# An antibody Fv against a Castellaniella DUF4160 protein

The target, a DUF4160 domain-containing protein from Castellaniella: MATILRFEGWRVVIYPNDHRPPHVHVIGHDAEAVFWLNCPHGPPEPARIAGLAHHTLSRIRKRLEAHAHLLCLHWSMTHDDL

The starting binder, an antibody Fv with heavy and light chains: VH: DVQLQESGPSLVKPSQTLSLTCSVTGDSVTRGYWSWIRKFPGNRLEYMGYVNQSGSTNYNPSLKSRISITRDTSKNQYYLDLNSVTTEDTATYYCANLSYFYWGQGTLVTVSA VL: DIVLTQSPATLSVTPGNSVSLSCRASQSVGYNLHWYQQKSHESPRLLIKYAFIRKSGIPSRFSGSGSGTDFTLSINSVETEDFGMYFCQQDWSVPYTFGGGTKLEIK

Predicted structure:
């Protein structure tokens, strides 16, 4: 498990045992979401949402999009999908 | 196992529309970036454009007035239409998914009277 | 458009020797630079993704380095099967672009 980003109480995590398509887990105190990265440059889109208000989701999307290249790099470093 | 296969005519006359099909197996065209790329005589490669997961497209500005990329999710195919071709459009055309670095085998299209 | 300039255009090498191929970007592409090998009448074959990550199944004699604007593909102990064209490609921003290629040929 690799934490790639932290912001506003959220951790952005890539699990080594997960399968494609490229995605991240966004984990908070009482909430979790999964976003497809849509590499190479996004925009990331929600695949699964639990416990998130719409405005919080929008802030997470923007933050992930700002780091899309970094997140896609880390997915490639963690997984050999080929 | 993901496979991409180009199909379409090998000869097109000037001023006509070049139309190609990419058939995809092993993955869904509803996910990621599905591109067309061509290689000219002389080994120059040119990105032409993509269609992405939402159906949104991006086209190389050099081709924007002539190119259309579409998809049919029920057939798991995506398409290239290049209008008003000239002999300078003679090239080997590839479909590719550049998210996973998958390429088709390529198909040579010759534009000649 | 981000221009990728590859050098040299042609590289002649005796098998067993090592070589380095250069790709320079006109502006930073971070690590979004990928290396392909292409032999006659074949589709491009990915060697290195994200500047330094070797694709599974690619021999360890291939390696990549660099970031930003200057990138290198290294081939240690070149084998006869390595001849062909080598291309770099960026996907930092659209339109994606390719370098002009380096032809690796056996001396």
């Amino acid at each position: 498990m690799a934490t790639i980003l932290r912001f506003e109480g959220w951790r952005v995590v890539i699990y080594p045992n997960d399968h494609r398509p490229p995605h991240v887990h966004v984990i908070g105190h009482d909430a979790e979401a999964v976003f497809w990265l849509n590499c190479p440059h996004g925009p990331p889109e929600p695949a699964r949402i639990a416990g998130l208000a719409h405005h919080t989701l929008s802030r997470i999307r923007k933050r992930l999009e700002a780091h899309a290249h970094l997140l896609c790099l880390h997915w490639s470093m963690t997984h050999d999908d080929l | 196992d993901v496979q991409l296969q180009e199909s379409g005519p090998s000869l097109v006359k000037p001023s006509q529309t070049l139309s190609l099909t990419c058939s995809v197996t092993g993955d869904s065209v509803t996910r990621g970036y599905w591109s067309w790329i061509r290689k000219f005589p002389g080994n120059r490669l040119e990105y032409m454009g993509y269609v992405n997961q939402s159906g949104s497209t991006n086209y190389n500005p050099s081709l924007k007035s002539r190119i259309s990329i579409t998809r049919d999710t029920s057939k798991n195919q995506y398409y290239l239409d290049l209008n008003s071709v000239t002999t300078e459009d003679t090239a080997t055309y590839y479909c590719a998914n550049l998210s996973y670095f998958y390429w088709g085998q390529g198909t040579l299209v010759t534009v000649s009277a | 458009d981000i221009v990728l300039t590859q050098s040299p255009a042609t590289l002649s090498v005796t098998p067993g020797n090592s070589v380095s191929l250069s790709c320079r970007a006109s502006q930073s592409v971070g690590y979004n630079l990928h290396w392909y090998q292409q032999k006659s009448h074949e589709s491009p074959r990915l060697l290195i993704k994200y500047a330094f990550i070797r694709k599974s199944g690619i021999p360890s004699r291939f390696s990549g380095s660099g970031s930003g604007t200057d990138f290198t593909l290294s081939i240690n102990s070149v084998e006869t099967e390595d001849f062909g064209m080598y291309f770099c490609q960026q996907d930092w921003s659209v339109p994606y672009t390719f370098g002009g290629g380096t032809k690796l040929e056996i001396k």

The site on the target includes a loop around R20 and P22, another running from N38 to P43, and a helical face bearing H69, C72, L73, S76 and M77. Binder residues are always marked heavy or light, and unmarked residues belong to the target. Numbering is sequential along each chain and follows no antibody scheme.

Every structure and every effect on binding here comes from computation, not experiment. Each trial makes one replacement in the reference, the best design so far, which is initially the starting binder.

## The CDR3 loops and light CDR2

What would you expect if heavy Y100D were applied to the binder? Expect much weaker binding, by the prediction. In the reference, this CDR3 tyrosine rests against R20 and P22, whereas the variant cannot be placed on the target with confidence. Aspartate might seem a natural partner for arginine, but it probably lacks the reach and broad surface of the ring.

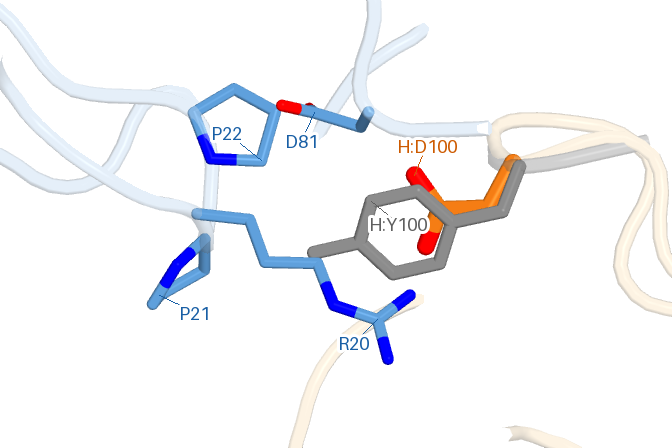
Heavy Y100D laid onto the reference pose near R20 and P22, with the old side chain gray, the new one orange and target residues blue. Each close-up shows one of several predicted models, with close polar atoms joined by dashes; the text follows the consensus of the predictions, so the two can differ.

Does light Y50M make this a better or a worse binder? A worse one, as modelled. The CDR2 tyrosine lies across C72, L73 and S76 on the helix, while methionine keeps only L73. Elsewhere, heavy Y33 loses its packing with C39 and P40. A flexible, nonpolar side chain seems a poor substitute for a flat ring here.

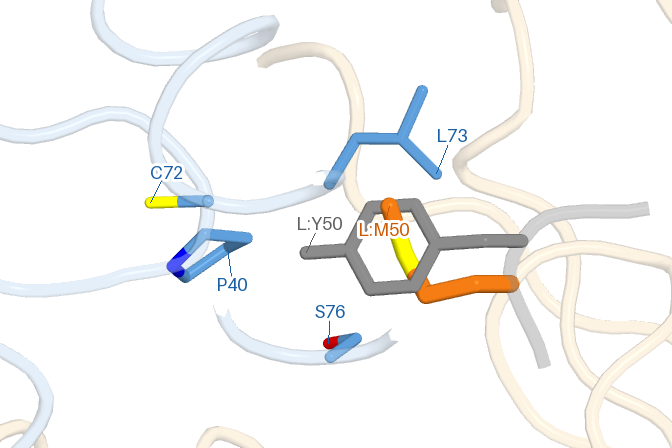
Light Y50M beside C72, L73 and S76.

Does light D91Y make the association with the target less stable? Yes, it is predicted to become less stable. Both aspartate and tyrosine at this CDR3 position sit against P40, and the variant even adds a hydrogen bond from light N32 to H69. The contacts do not explain the decline, though the larger ring may crowd its neighbours.

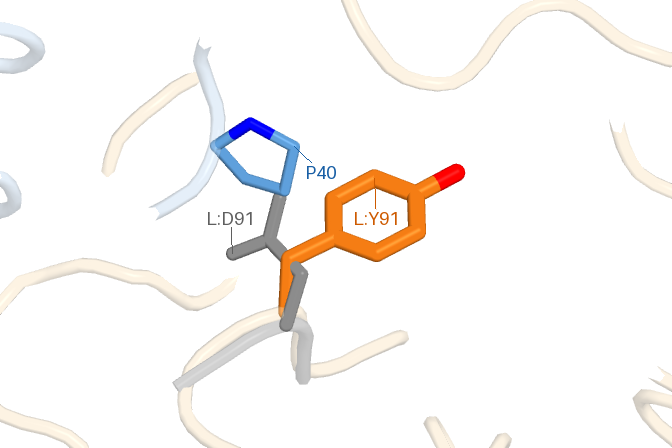
Light D91Y next to P40.

Does heavy Y100F leave affinity intact? Yes, computed affinity is about the same, and the reference keeps its tyrosine. Phenylalanine meets R20 and P22 just as tyrosine does. Taken with the aspartate trial, this suggests that the ring matters and its hydroxyl is dispensable.

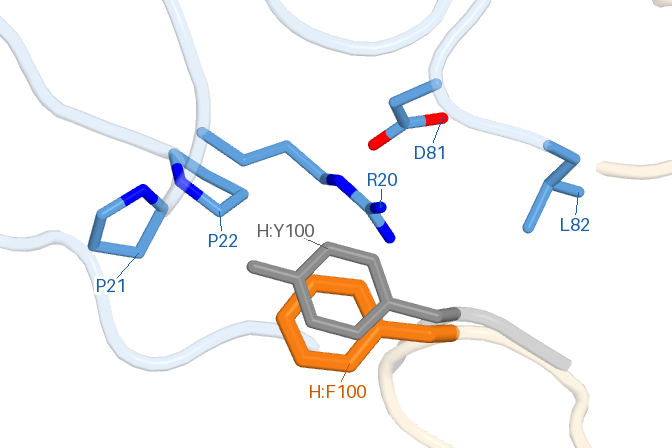
Heavy Y100F with R20, P21 and P22.

## The heavy chain and the target's loops

Judge the heavy Y33K variant: does binding drop? Yes, predicted binding drops sharply. The CDR1 tyrosine lines N38, C39, P40 and H41 and hydrogen-bonds to the backbone of G42. With lysine, no reliable binding arrangement emerges. A thin, charged side chain probably cannot cover this stretch of loop as a ring does.

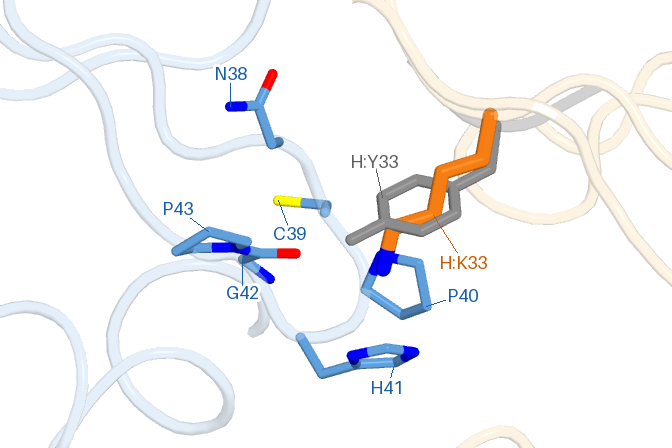
Heavy Y33K laid onto the reference pose along the N38 to P43 loop.

What would you expect from heavy Y33D? Expect far weaker binding in the model. Aspartate only grazes C39 and P40, giving up the tyrosine's close packing and its bond to G42. A new hydrogen bond from light K49 to S76 does not make up for it. Since both charges fare badly, the likely problem is the missing ring, perhaps compounded by burying a charge.

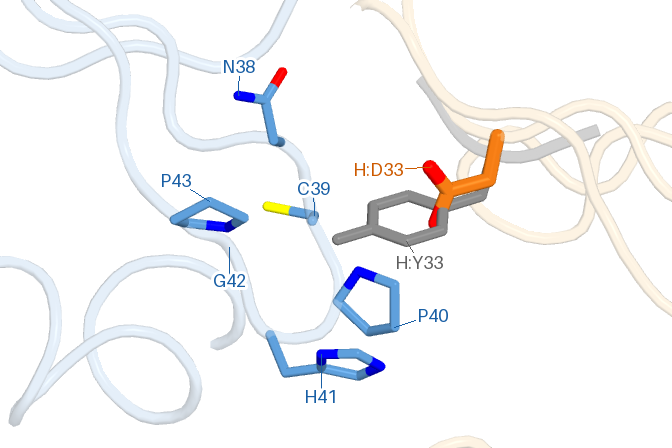
Heavy Y33D beside the N38 to P43 loop.

Is the binder better or worse with heavy S99E? It is predicted to be much worse. The small CDR3 serine forms a hydrogen bond with the backbone of C39, and the glutamate variant has no dependable placement on the target. So close an approach to the backbone probably leaves little room for a longer, charged side chain.

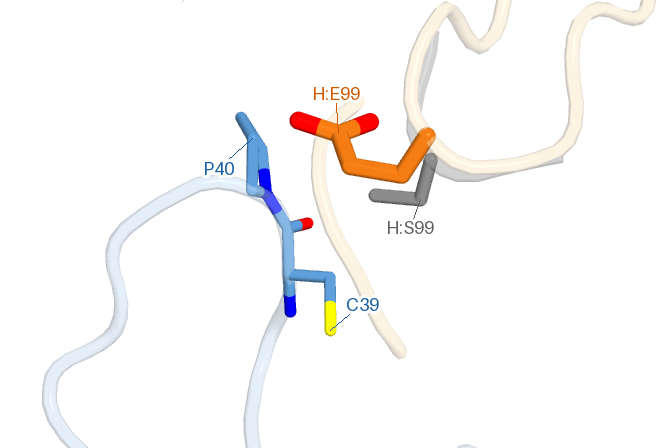
Heavy S99E laid onto the reference pose near C39 and P40.

Does heavy Q53T destabilize the complex? No, modelled stability is about the same, and the reference is unchanged. Glutamine in this CDR2 position leans on N38, which the shorter threonine only brushes. That packing appears to contribute little.

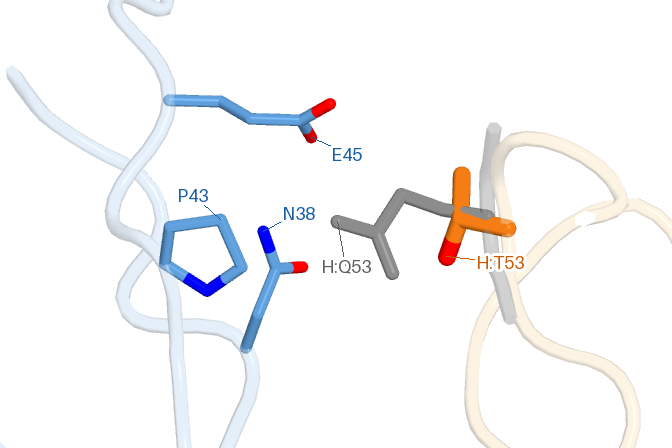
Heavy Q53T near N38, P43 and E45.

Does affinity survive heavy R31G intact? No, predicted affinity drops. The CDR1 arginine has only a faint contact with P21, and glycine has no lasting contact at all. Heavy Q53 comes away from N38, while light K49 gains a hydrogen bond to S76. These small shifts are not a clear explanation; glycine may also loosen the loop that carries heavy Y33.

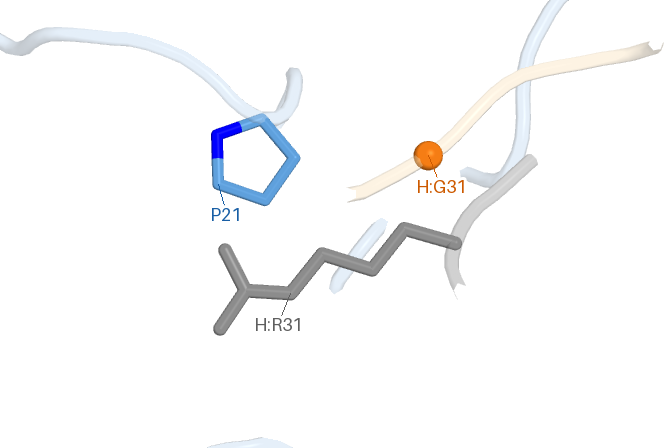
Heavy R31G near P21.

## Light CDR2 and the target's helix

Judge light I53S: does binding fall? Yes, it falls in the prediction. The CDR2 isoleucine nestles against S76 and M77, while serine makes no sustained contact with the target. Light K49 again picks up a hydrogen bond to S76, but this patch seems to need nonpolar bulk, which suits the methionine there.

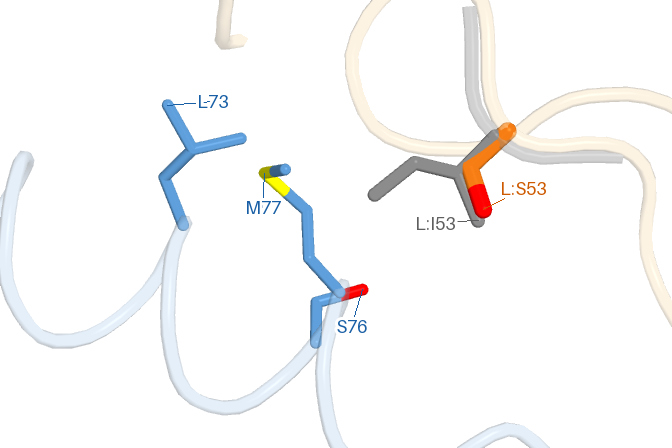
Light I53S beside L73, S76 and M77.

What would you expect if the binder carried light K55H? Expect a large loss of computed binding. This CDR2 lysine has no persistent contact with the target, yet the histidine variant yields no trustworthy model of the complex. Direct contacts cannot account for the result.

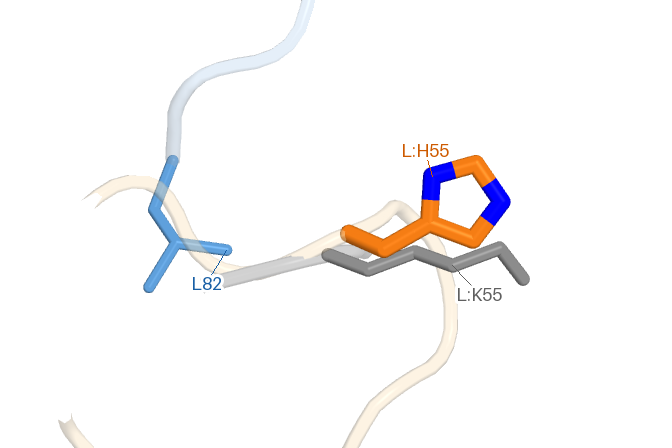
Light K55H in the vicinity of L82.

Does light K55S give a better or a worse binder? A far worse one, according to the prediction. Again there is no steady lysine contact to lose, and again the variant's position on the target is uncertain. A ring and a small polar residue both lack lysine's long reach and firm positive charge. Lysine might support the binder's own structure or attract the target's acidic tail at D80 and D81, but both ideas are conjecture.

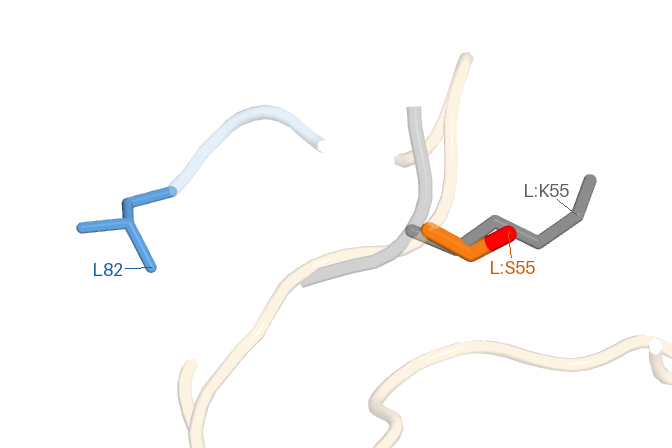
Light K55S in the vicinity of L82.

Does light Y50E make the association less stable? Yes, it is computed to be much less stable. The tyrosine covers C72, L73 and S76, whereas glutamate leaves the binder without a convincing fit. Methionine at least keeps hold of L73, so placing a charge on this largely nonpolar patch probably adds to the cost of losing the ring.

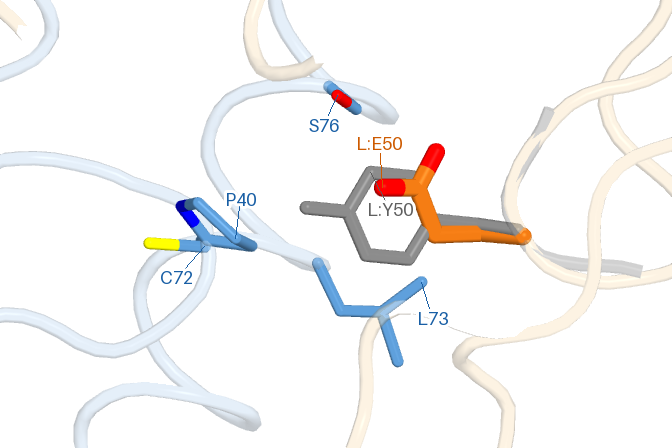
Light Y50E laid onto the reference pose by C72, L73 and S76.

## Around the N38 to P43 loop

Does heavy N52F leave affinity as it was? No, predicted affinity increases, and this variant becomes the reference. The CDR2 asparagine makes no steady contact, but phenylalanine reaches N38 and P43. Light N32 also gains a hydrogen bond to H69, while heavy Q53 loses its packing with N38. The ring probably helps by covering unused surface, and proline is a good partner for an aromatic face.

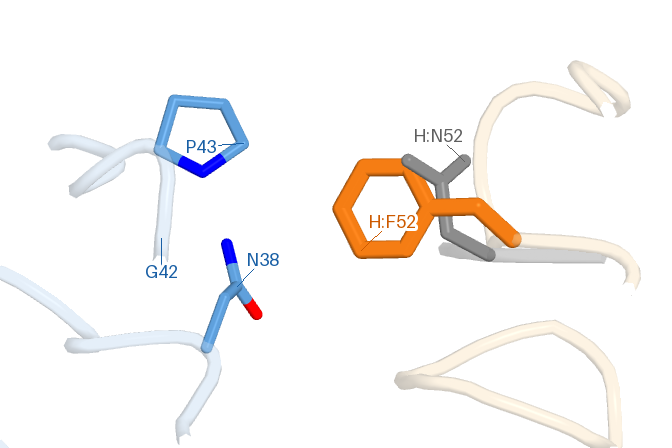
Heavy N52F with N38, G42 and P43.

Judge light V94L, made with heavy N52F in place: does binding drop? No, it holds about steady in the model, and the valine stays. Both side chains at this CDR3 position just skim H41, so the extra carbon appears to find nothing more to grip.

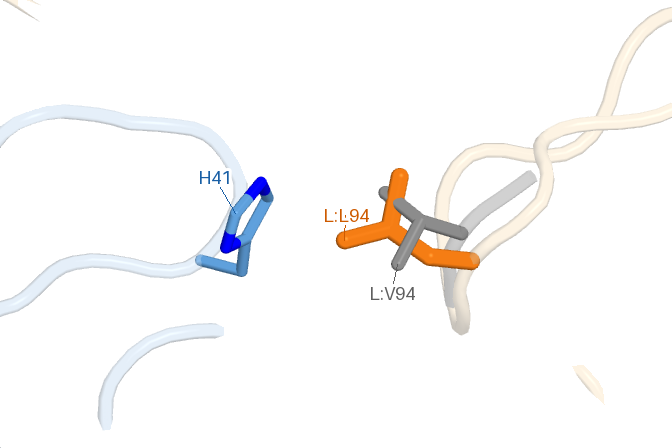
Light V94L near H41.

What would you expect from heavy Y33H? Expect weaker predicted binding. In the current reference, the tyrosine presses on P40 and H41 and bonds to the G42 backbone. Histidine keeps that bond and the H41 contact but trades P40 for N38, while heavy Y50 gains packing with H41. The decline is milder than with lysine or aspartate in the earlier reference, suggesting that a smaller ring does part of the job but that covering P40 matters.

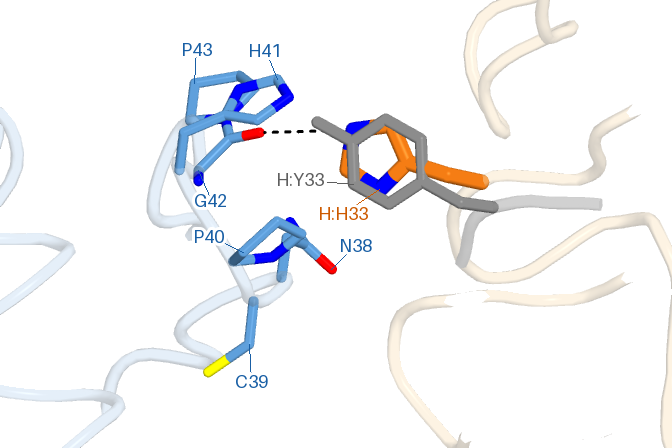
Heavy Y33H along the N38 to P43 loop.

Does light Y96E turn this into a better or a worse binder? A better one, as computed, and it becomes the reference. Like the CDR3 tyrosine it replaces, glutamate both packs against H41 and hydrogen-bonds to it. Light V94 now settles against H41 too, and light K49 gains a hydrogen bond to the backbone of L82. A carboxylate may be the stronger partner for histidine, especially a protonated one, though the neighbouring changes could also contribute.

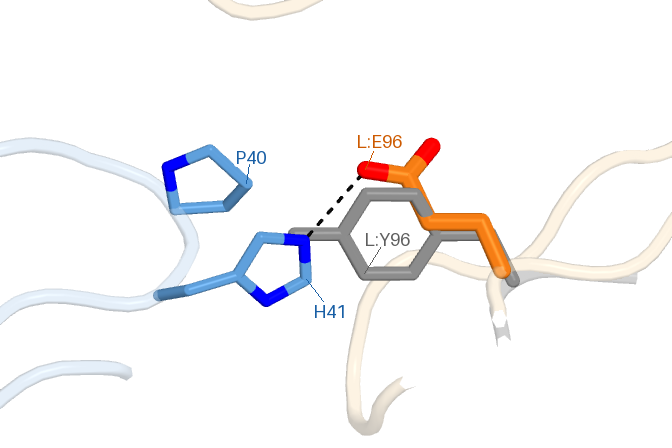
Light Y96E beside P40 and H41.

## What the target wants from a binder

The best design carries heavy N52F and light Y96E: VH: DVQLQESGPSLVKPSQTLSLTCSVTGDSVTRGYWSWIRKFPGNRLEYMGYVFQSGSTNYNPSLKSRISITRDTSKNQYYLDLNSVTTEDTATYYCANLSYFYWGQGTLVTVSA VL: DIVLTQSPATLSVTPGNSVSLSCRASQSVGYNLHWYQQKSHESPRLLIKYAFIRKSGIPSRFSGSGSGTDFTLSINSVETEDFGMYFCQQDWSVPETFGGGTKLEIK

It is predicted to bind far better than the starting binder, and its interface is modelled with confidence. The starting salt bridge from heavy D27 to R20 is no longer seen, while heavy Y102 hydrogen-bonds to R20 and heavy Q53 to E45. No trial tests these bonds on their own.

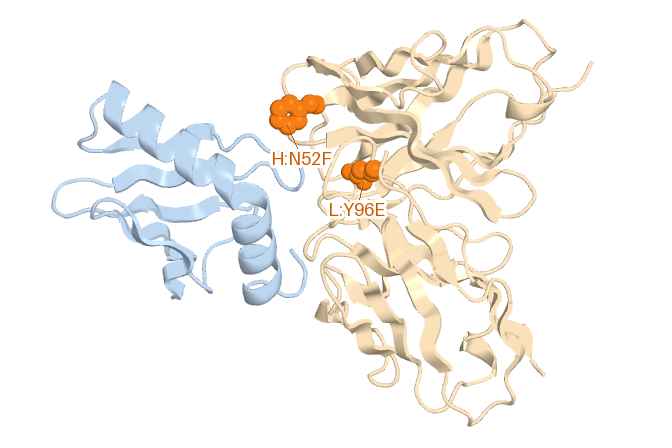
The whole final complex, with the target pale blue, the binder pale orange and the side chains that differ from the start as orange spheres.

Along the N38 to P43 loop, the predictions favor aromatic cover with well-placed polar partners. That means tyrosine at heavy 33 for P40, H41 and the G42 backbone, and phenylalanine at heavy 52 for N38 and P43. It also means a small serine at heavy 99 for the C39 backbone, and glutamate at light 96 for H41. Against R20 and P22, either tyrosine or phenylalanine serves at heavy 100.

On the helix, they favor tyrosine at light 50 and nonpolar bulk at light 53. Light Y31, light F52 and light W92 also lie against this face, but go untested. Heavy 53 and light 94 tolerate the modest changes tried.

The predictions argue against charged replacements at heavy 33, heavy 99, heavy 100 and light 50, and against a large ring at light 91. They also favor keeping heavy R31 and especially light K55, although neither has much direct contact with the target. Charge seems to depend on its setting: glutamate in place of tyrosine is predicted to help beside H41 and to do great harm beside L73.